A binder for this site on the YolD-like family protein from Priestia had to cover the exposed hydrophobic side chains of a helix while accommodating the glutamates and amides interspersed among them. The candidates were variants of a nanobody, each compared with the current lead. Every structure and outcome here was computed, and none was tested by experiment.

Target sequence: MNKQPEASQPLLTEEQMEQINFTLIEALHTNKQVYLTYYKNGHRITETGFIQFVDSLGNLFVFIDEVFELKNKMRLSELIDVRFV

Starting nanobody, numbered sequentially along the chain: QVQLVETGGGLVQPGGSLRLSCTASGFTISKSNMYWVRQAPGKGLEWLSGIFGKGGRTSYARSVKGRFTISRDNAKNTLYLQMNSLQPDDTAVYFCVKDAEVLLGGGGMDYWGQGTQVTVSS

Predicted complex (target, then binder):
């Protein structure tokens, strides 16, 4: 299972992308906990934590998970979903 | 071309109310995420509130939740911020913003109005 990637990253609708943008901005500025779902190496991964920083020009964001590991190699283009806990 | 024009700022006493307006042209506000942001003297920008383009979902910073209400009138292509229970700490230049700093799939262009001054003083 962990070596069987999905065939492709899921396509998001325009509305899904706008919803993610709206939630991400709120999460960044409120520091509220989110479920973050993203695509990496052919897999969907869901993690819980906090959005710390967003660099839209660099296609990056920084996420601290619930065990306080800093993840600074997160790409905005790989996001599938962001929801408040 | 996208333009945002804020009006409704002014001088108000503590505990008072103001309604800010932001008239949009060059796009349809019901199809865009819209935000209010302020900058107090000598401070950085503070995100206050947002309204989702479809469905009208709203969000608020803790500092204004319960006192401020974001809304829009799609027929007038106008965004509003109703501000109640104003305090001296609410003194700032208030900006209307289209599409904010994070964009997936569309590019990162933010559009800002010129701002309107709100001063809360006794």
């Amino acid at each position: 299972m962990n070596k069987q990637p999905e065939a492709s990253q899921p396509l998001l609708t325009e509305e899904q992308m706008e919803q993610i943008n709206f939630t991400l901005i709120e999460a960044l500025h409120t520091n509220k906990q989110v479920y973050l779902t993203y695509y990496k190496n052919g897999h969907r991964i869901t993690e819980t934590g906090f959005i710390q920083f967003v660099d839209s020009l660099g296609n990056l964001f920084v996420f601290i998970d619930e065990v306080f590991e800093l993840k600074n190699k997160m790409r905005l283009s790989e996001l599938i979903d962001v929801r408040f806990v | 071309q996208v333009q945002l024009v804020e009006t409704g700022g002014g001088l108000v006493q503590p505990g008072g109310s103001l309604r800010l307006s932001c008239t949009a042209s060059g796009f349809t506000i019901s199809k865009s995420n819209m935000y209010w942001v302020r900058q107090a003297p000598g401070k950085g920008l503070e995100w206050l509130s947002g309204i989702f383009g479809k469905g009208g979902r709203t969000s608020y910073a803790r500092s204004v939740k319960g006192r401020f209400t974001i809304s829009r009138d799609n027929a007038k292509n106008t965004l509003y911020l109703q501000m109640n229970s104003l305090q001296p700490d609410d003194t700032a230049v208030y900006f209307c913003v289209k599409d904010a700093e994070v964009l997936l799939g569309g590019g990162g262009m933010d559009y800002w109005g010129q701002g309107t001054q709100v001063t809360v003083s006794s």

The first change, L104V, shortened a leucine in the binder's CDR3 that lay against target Met17, Ile20, Asn21 and Leu76 and made a backbone hydrogen bond to Asn21. Predicted affinity hardly moved, and the starting design remained the lead. Valine held no steady contact, but the backbone of binder Val102 took up a bond to Asn21, perhaps compensating.

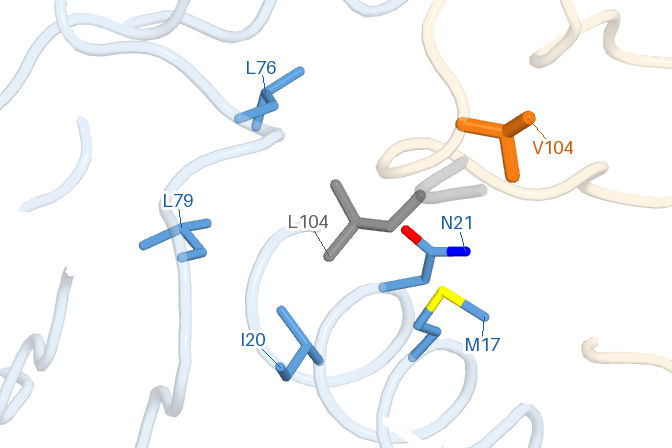
L104V, with the old side chain in gray, the new one in orange, and target Met17, Ile20, Asn21 and Leu76 in blue. Only one of the repeated predictions is pictured each time, with dashes for its possible hydrogen bonds; the text goes by what most predictions agree on, which may be fewer bonds.

Y35N replaced a CDR1 tyrosine that rested on target Phe22 and Ile25. The change was predicted to be severely damaging and was dropped. The nanobody could no longer be placed reliably, suggesting that a small amide could not cover this hydrophobic pair.

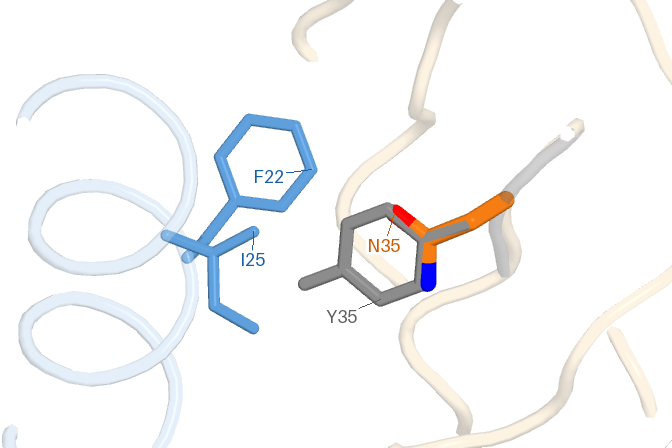
Y35N, overlaid on the lead's pose, with target Phe22 and Ile25.

In CDR3, D99L exchanged an aspartate with no consistent target contact for leucine. Predicted affinity rose, and this design became the current lead. Leu99 reached target Ile25, probably a better partner for a hydrocarbon than for a carboxylate. Binder Val102 also gained contacts with target Asn21 and Leu76, although binder Trp47 left Ile25 and binder Glu101 came near target Glu18.

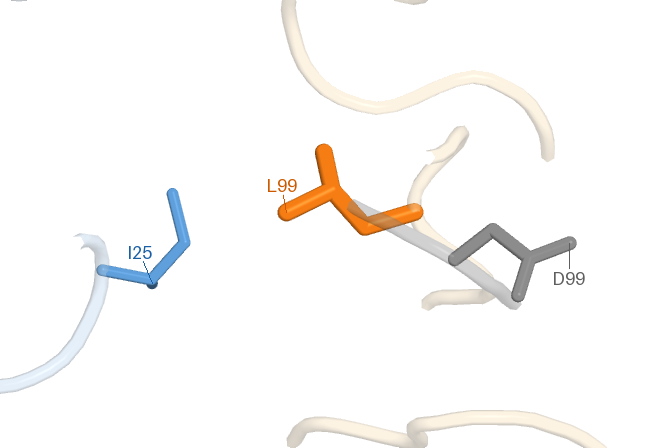
D99L beside target Ile25.

R57L removed a CDR2 arginine that hydrogen-bonded to target Gln19 and Thr23 and leaned on Phe22. By the model, this design was far less likely to bind, so arginine stayed. No dependable pose emerged, plausibly because leucine's side chain could supply neither hydrogen bond.

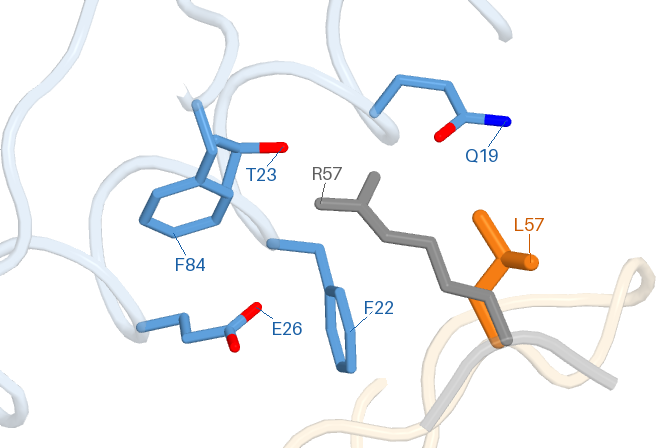
R57L, overlaid on the lead's pose, with target Gln19, Phe22, Thr23 and Glu26.

R57H put histidine in place of the same arginine and its links to target Gln19, Phe22 and Thr23. The predicted effect was negative, and the lead stood. Histidine preserved the Gln19 bond and the Phe22 contact but missed Thr23. The position appeared to need reach as well as polarity.

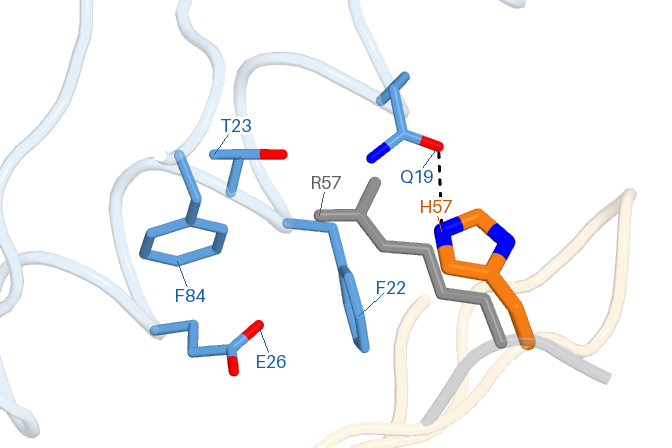
R57H with target Gln19, Phe22, Thr23 and Glu26.

Y35H exchanged the binder's tyrosine over target Phe22 and Ile25 for a smaller ring. Predicted affinity fell, and tyrosine was retained. Histidine touched both residues, though binder Trp47 lost target Thr30. Taken with the asparagine result, this suggested a preference for a large, less polar ring.

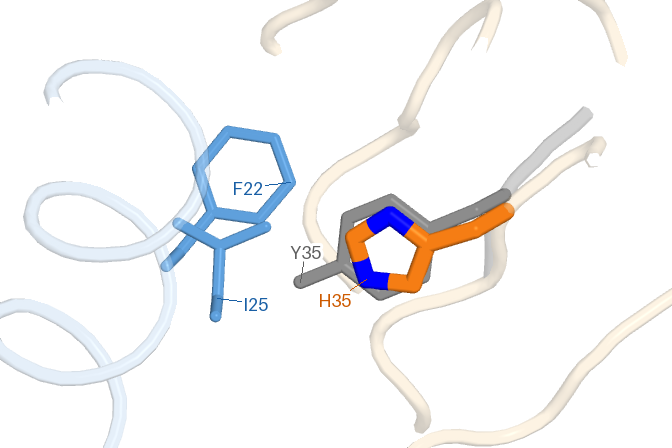
Y35H with target Phe22 and Ile25.

G108Q added a side chain at a CDR3 glycine that had no lasting contact with the target. It was predicted to be tolerated but was not carried forward. Glutamine found no partner either, which probably explained the indifference.

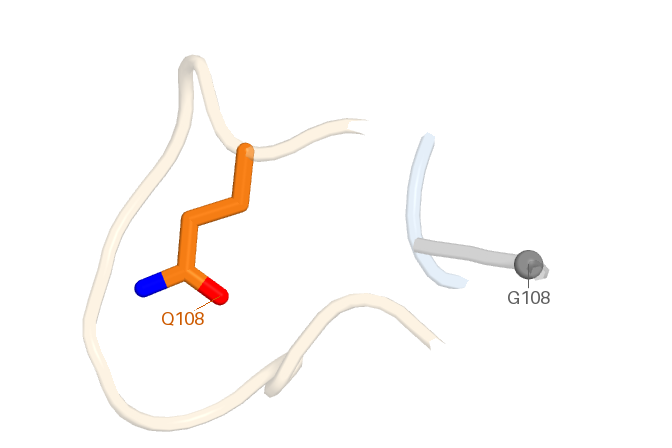
G108Q, with the earlier binder overlaid on the new pose and no target residue near enough to draw.

G105Y placed a ring at another CDR3 glycine without a steady partner. The model rated binding about equally likely, leaving the lead unchanged. Tyrosine only grazed target Asn59. Target Asn21 gained a contact with binder Val102 but lost its bond to the backbone of binder Leu103, possibly an even trade.

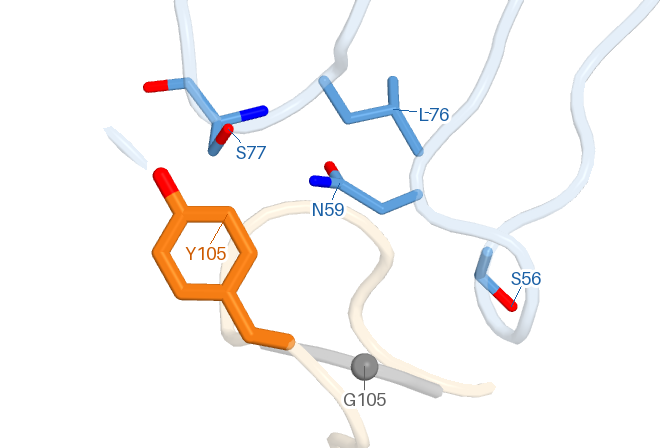
G105Y with target Ser56, Asn59, Leu76 and Ser77.

E101P replaced a CDR3 glutamate that touched and hydrogen-bonded to target Asn21 while sitting near target Glu18. The change was computed to be favorable and joined D99L in the current lead. Proline merely brushed target Glu18, Asn21 and Ser56, so the benefit more likely came from relieving charge repulsion than from new packing.

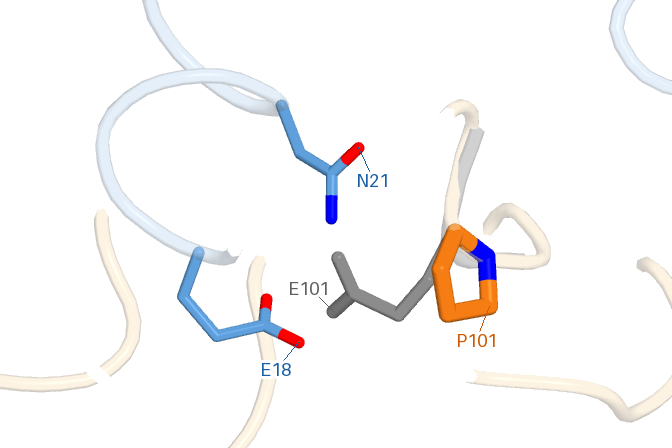
E101P with target Glu18 and Asn21.

P101R then swapped that lightly engaged proline for arginine. Predicted affinity held level, and proline stayed. Arginine formed salt bridges with target Glu14 and Glu18 and lay against Met17 and Asn21, while binder Lys54 paired with target Glu15. However, binder Leu99, Val102 and Leu103 lost their respective contacts with target Ile25, Leu76 and Asn21, which may have cancelled the gains.

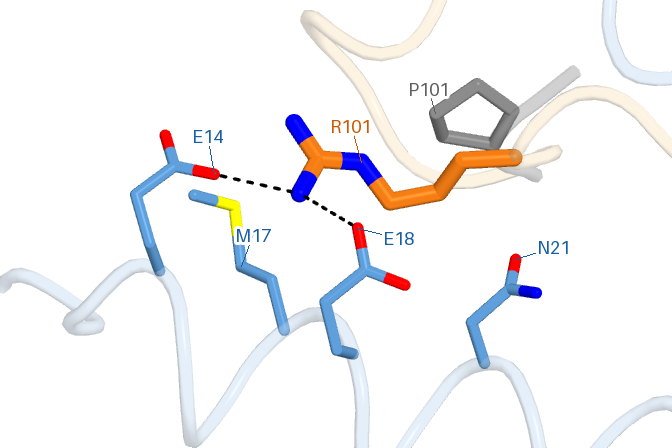
P101R with target Glu14, Met17, Glu18 and Asn21.

F52S removed a CDR2 ring that spanned target Glu18, Gln19 and Phe22. The predicted effect was neutral, and the change was not adopted. Serine still touched Phe22, and a new backbone hydrogen bond from binder Lys54 to target Gln19 perhaps offset the lost surface.

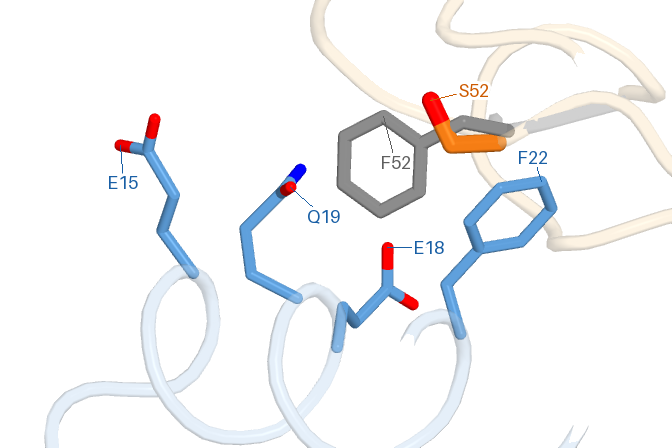
F52S with target Glu15, Glu18, Gln19 and Phe22.

I51F enlarged a CDR2 isoleucine that only skimmed target Phe22. Predicted affinity fell steeply, and the design was set aside. No convincing pose was found. So slight an original contact did not explain the loss, though the ring may have disturbed the nanobody's own packing beneath CDR2.

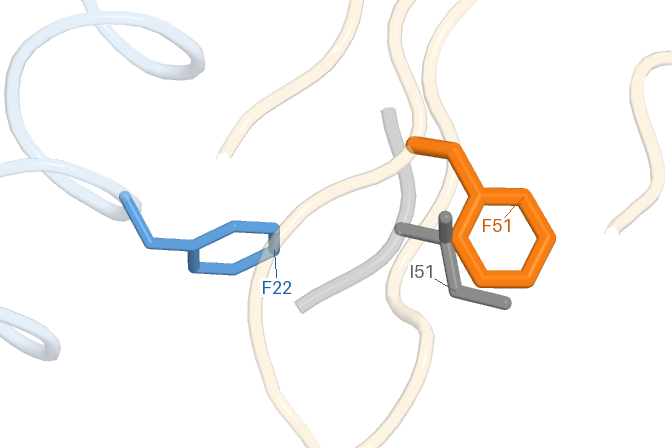
I51F with target Phe22.

L104T changed binder Leu104, which in the current lead made only glancing contact with target Met17. The design was about as likely to bind, by the model, and did not displace the lead. Threonine touched Met17 just as lightly, suggesting that this side chain contributed little.

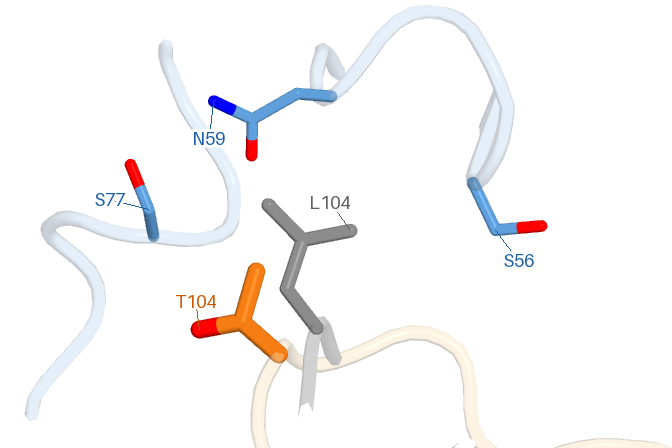
L104T with target Ser56, Asn59 and Ser77.

L103N altered the neighboring CDR3 leucine, which nestled among target Met17, Ile20, Leu76 and Leu79 and bonded to Asn21 through its backbone. This was computed to be unfavorable, so leucine was kept. Asparagine retained Met17 and the backbone bond and added a hydrogen bond to Asn21, but let go of the rest. The polar gain apparently could not repay the hydrophobic loss.

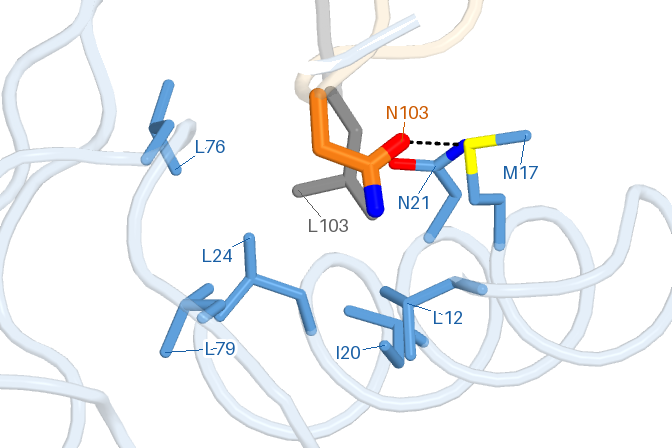
L103N with target Met17, Ile20, Asn21, Leu76 and Leu79.

F52Y added a hydroxyl to the binder ring lying across target Glu18, Gln19 and Phe22. Predicted affinity was essentially unchanged, and phenylalanine remained. Tyrosine kept those contacts and hydrogen-bonded to target Glu15, a bond that may have been worth little in competition with water.

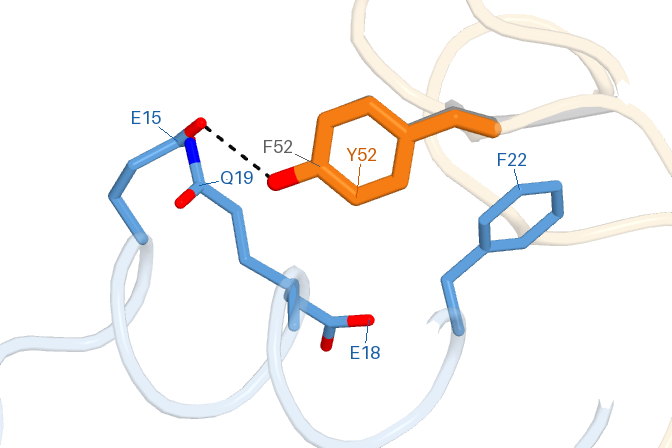
F52Y with target Glu15, Glu18, Gln19 and Phe22.

L104G stripped the side chain from binder Leu104, still in faint contact with target Met17. The change was predicted to be advantageous and entered the current lead. Glycine stayed just within reach of Met17, while binder Val102 gained packing against target Leu24 and gave up its backbone bond to Asn21. Since valine and threonine had made no difference, glycine's backbone freedom may have let the loop settle.

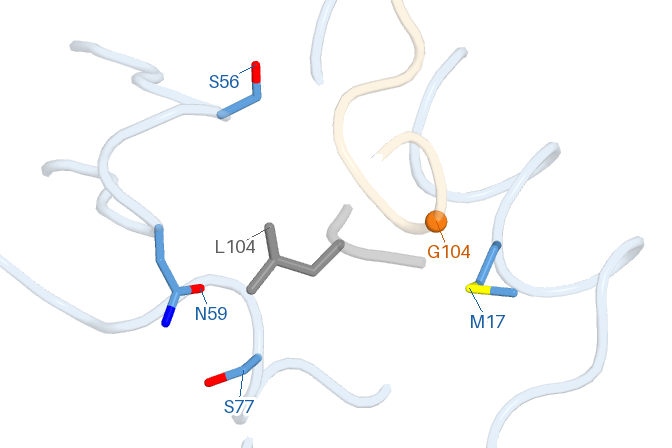
L104G with target Met17, Ser56, Asn59 and Ser77.

N33F introduced a ring at a CDR1 asparagine that sat against target Phe22. The predicted effect was strongly negative, and the lead was retained. Phenylalanine contacted target Asn21, Phe22 and Ile25, but its neighbors rearranged. Despite some new contacts, binder Tyr35, Trp47 and Phe52 lost target Phe22, Thr30 and Gln19, respectively. The added bulk probably disrupted a close fit.

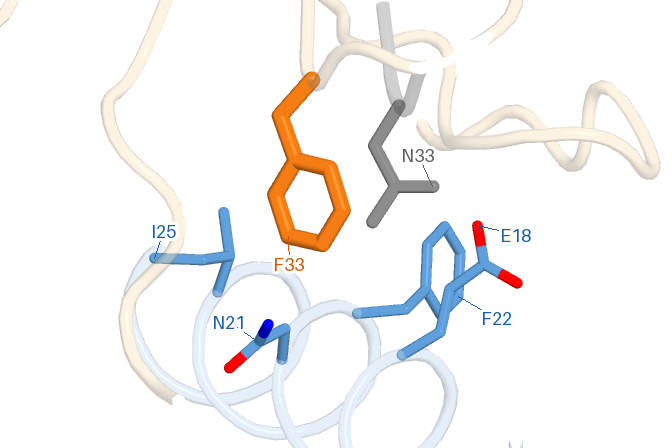
N33F with target Glu18, Asn21, Phe22 and Ile25.

N33I gave the same binder position, next to target Phe22, a branched hydrocarbon. This design was much less likely to bind, by the model, and asparagine stayed. Isoleucine touched target Asn21 and Phe22, and CDR3 gained contacts, but binder Tyr35 again lost Phe22 and binder Arg57 lost its bond to target Gln19. Both replacements seemed to interfere with Tyr35.

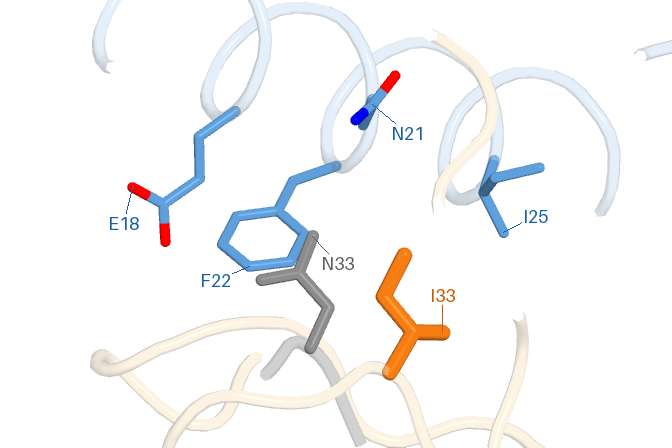
N33I with target Glu18, Asn21, Phe22 and Ile25.

The best design overall carried D99L, E101P and L104G. Its predicted affinity was far above that of the start, and its interface was modelled with moderate confidence.

Final sequence: QVQLVETGGGLVQPGGSLRLSCTASGFTISKSNMYWVRQAPGKGLEWLSGIFGKGGRTSYARSVKGRFTISRDNAKNTLYLQMNSLQPDDTAVYFCVKLAPVLGGGGGMDYWGQGTQVTVSS

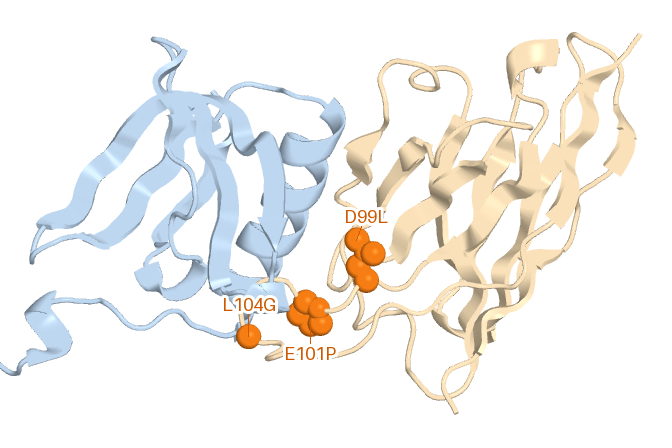
The whole final complex, with the target in pale blue, the binder in pale orange and the side chains that differ from the start as orange spheres.

The predictions favored a binder that surrounded target Phe22 with a large aromatic at position 35, a small polar residue at 33 and a long hydrogen-bond donor at 57. In CDR3, they favored leucine at 99 against target Ile25 and leucine at 103 among target Met17, Ile20 and Leu76, supported by a non-acidic residue at 101 and glycine at 104. Binder positions 52, 105 and 108 accepted the changes tried, and extra salt bridges or hydrogen bonds did not ensure a predicted gain. The things to avoid were bulkier hydrophobic residues at 33 or 51, shorter side chains at 35 or 57, a polar residue at 103 and negative charge beside target Glu18.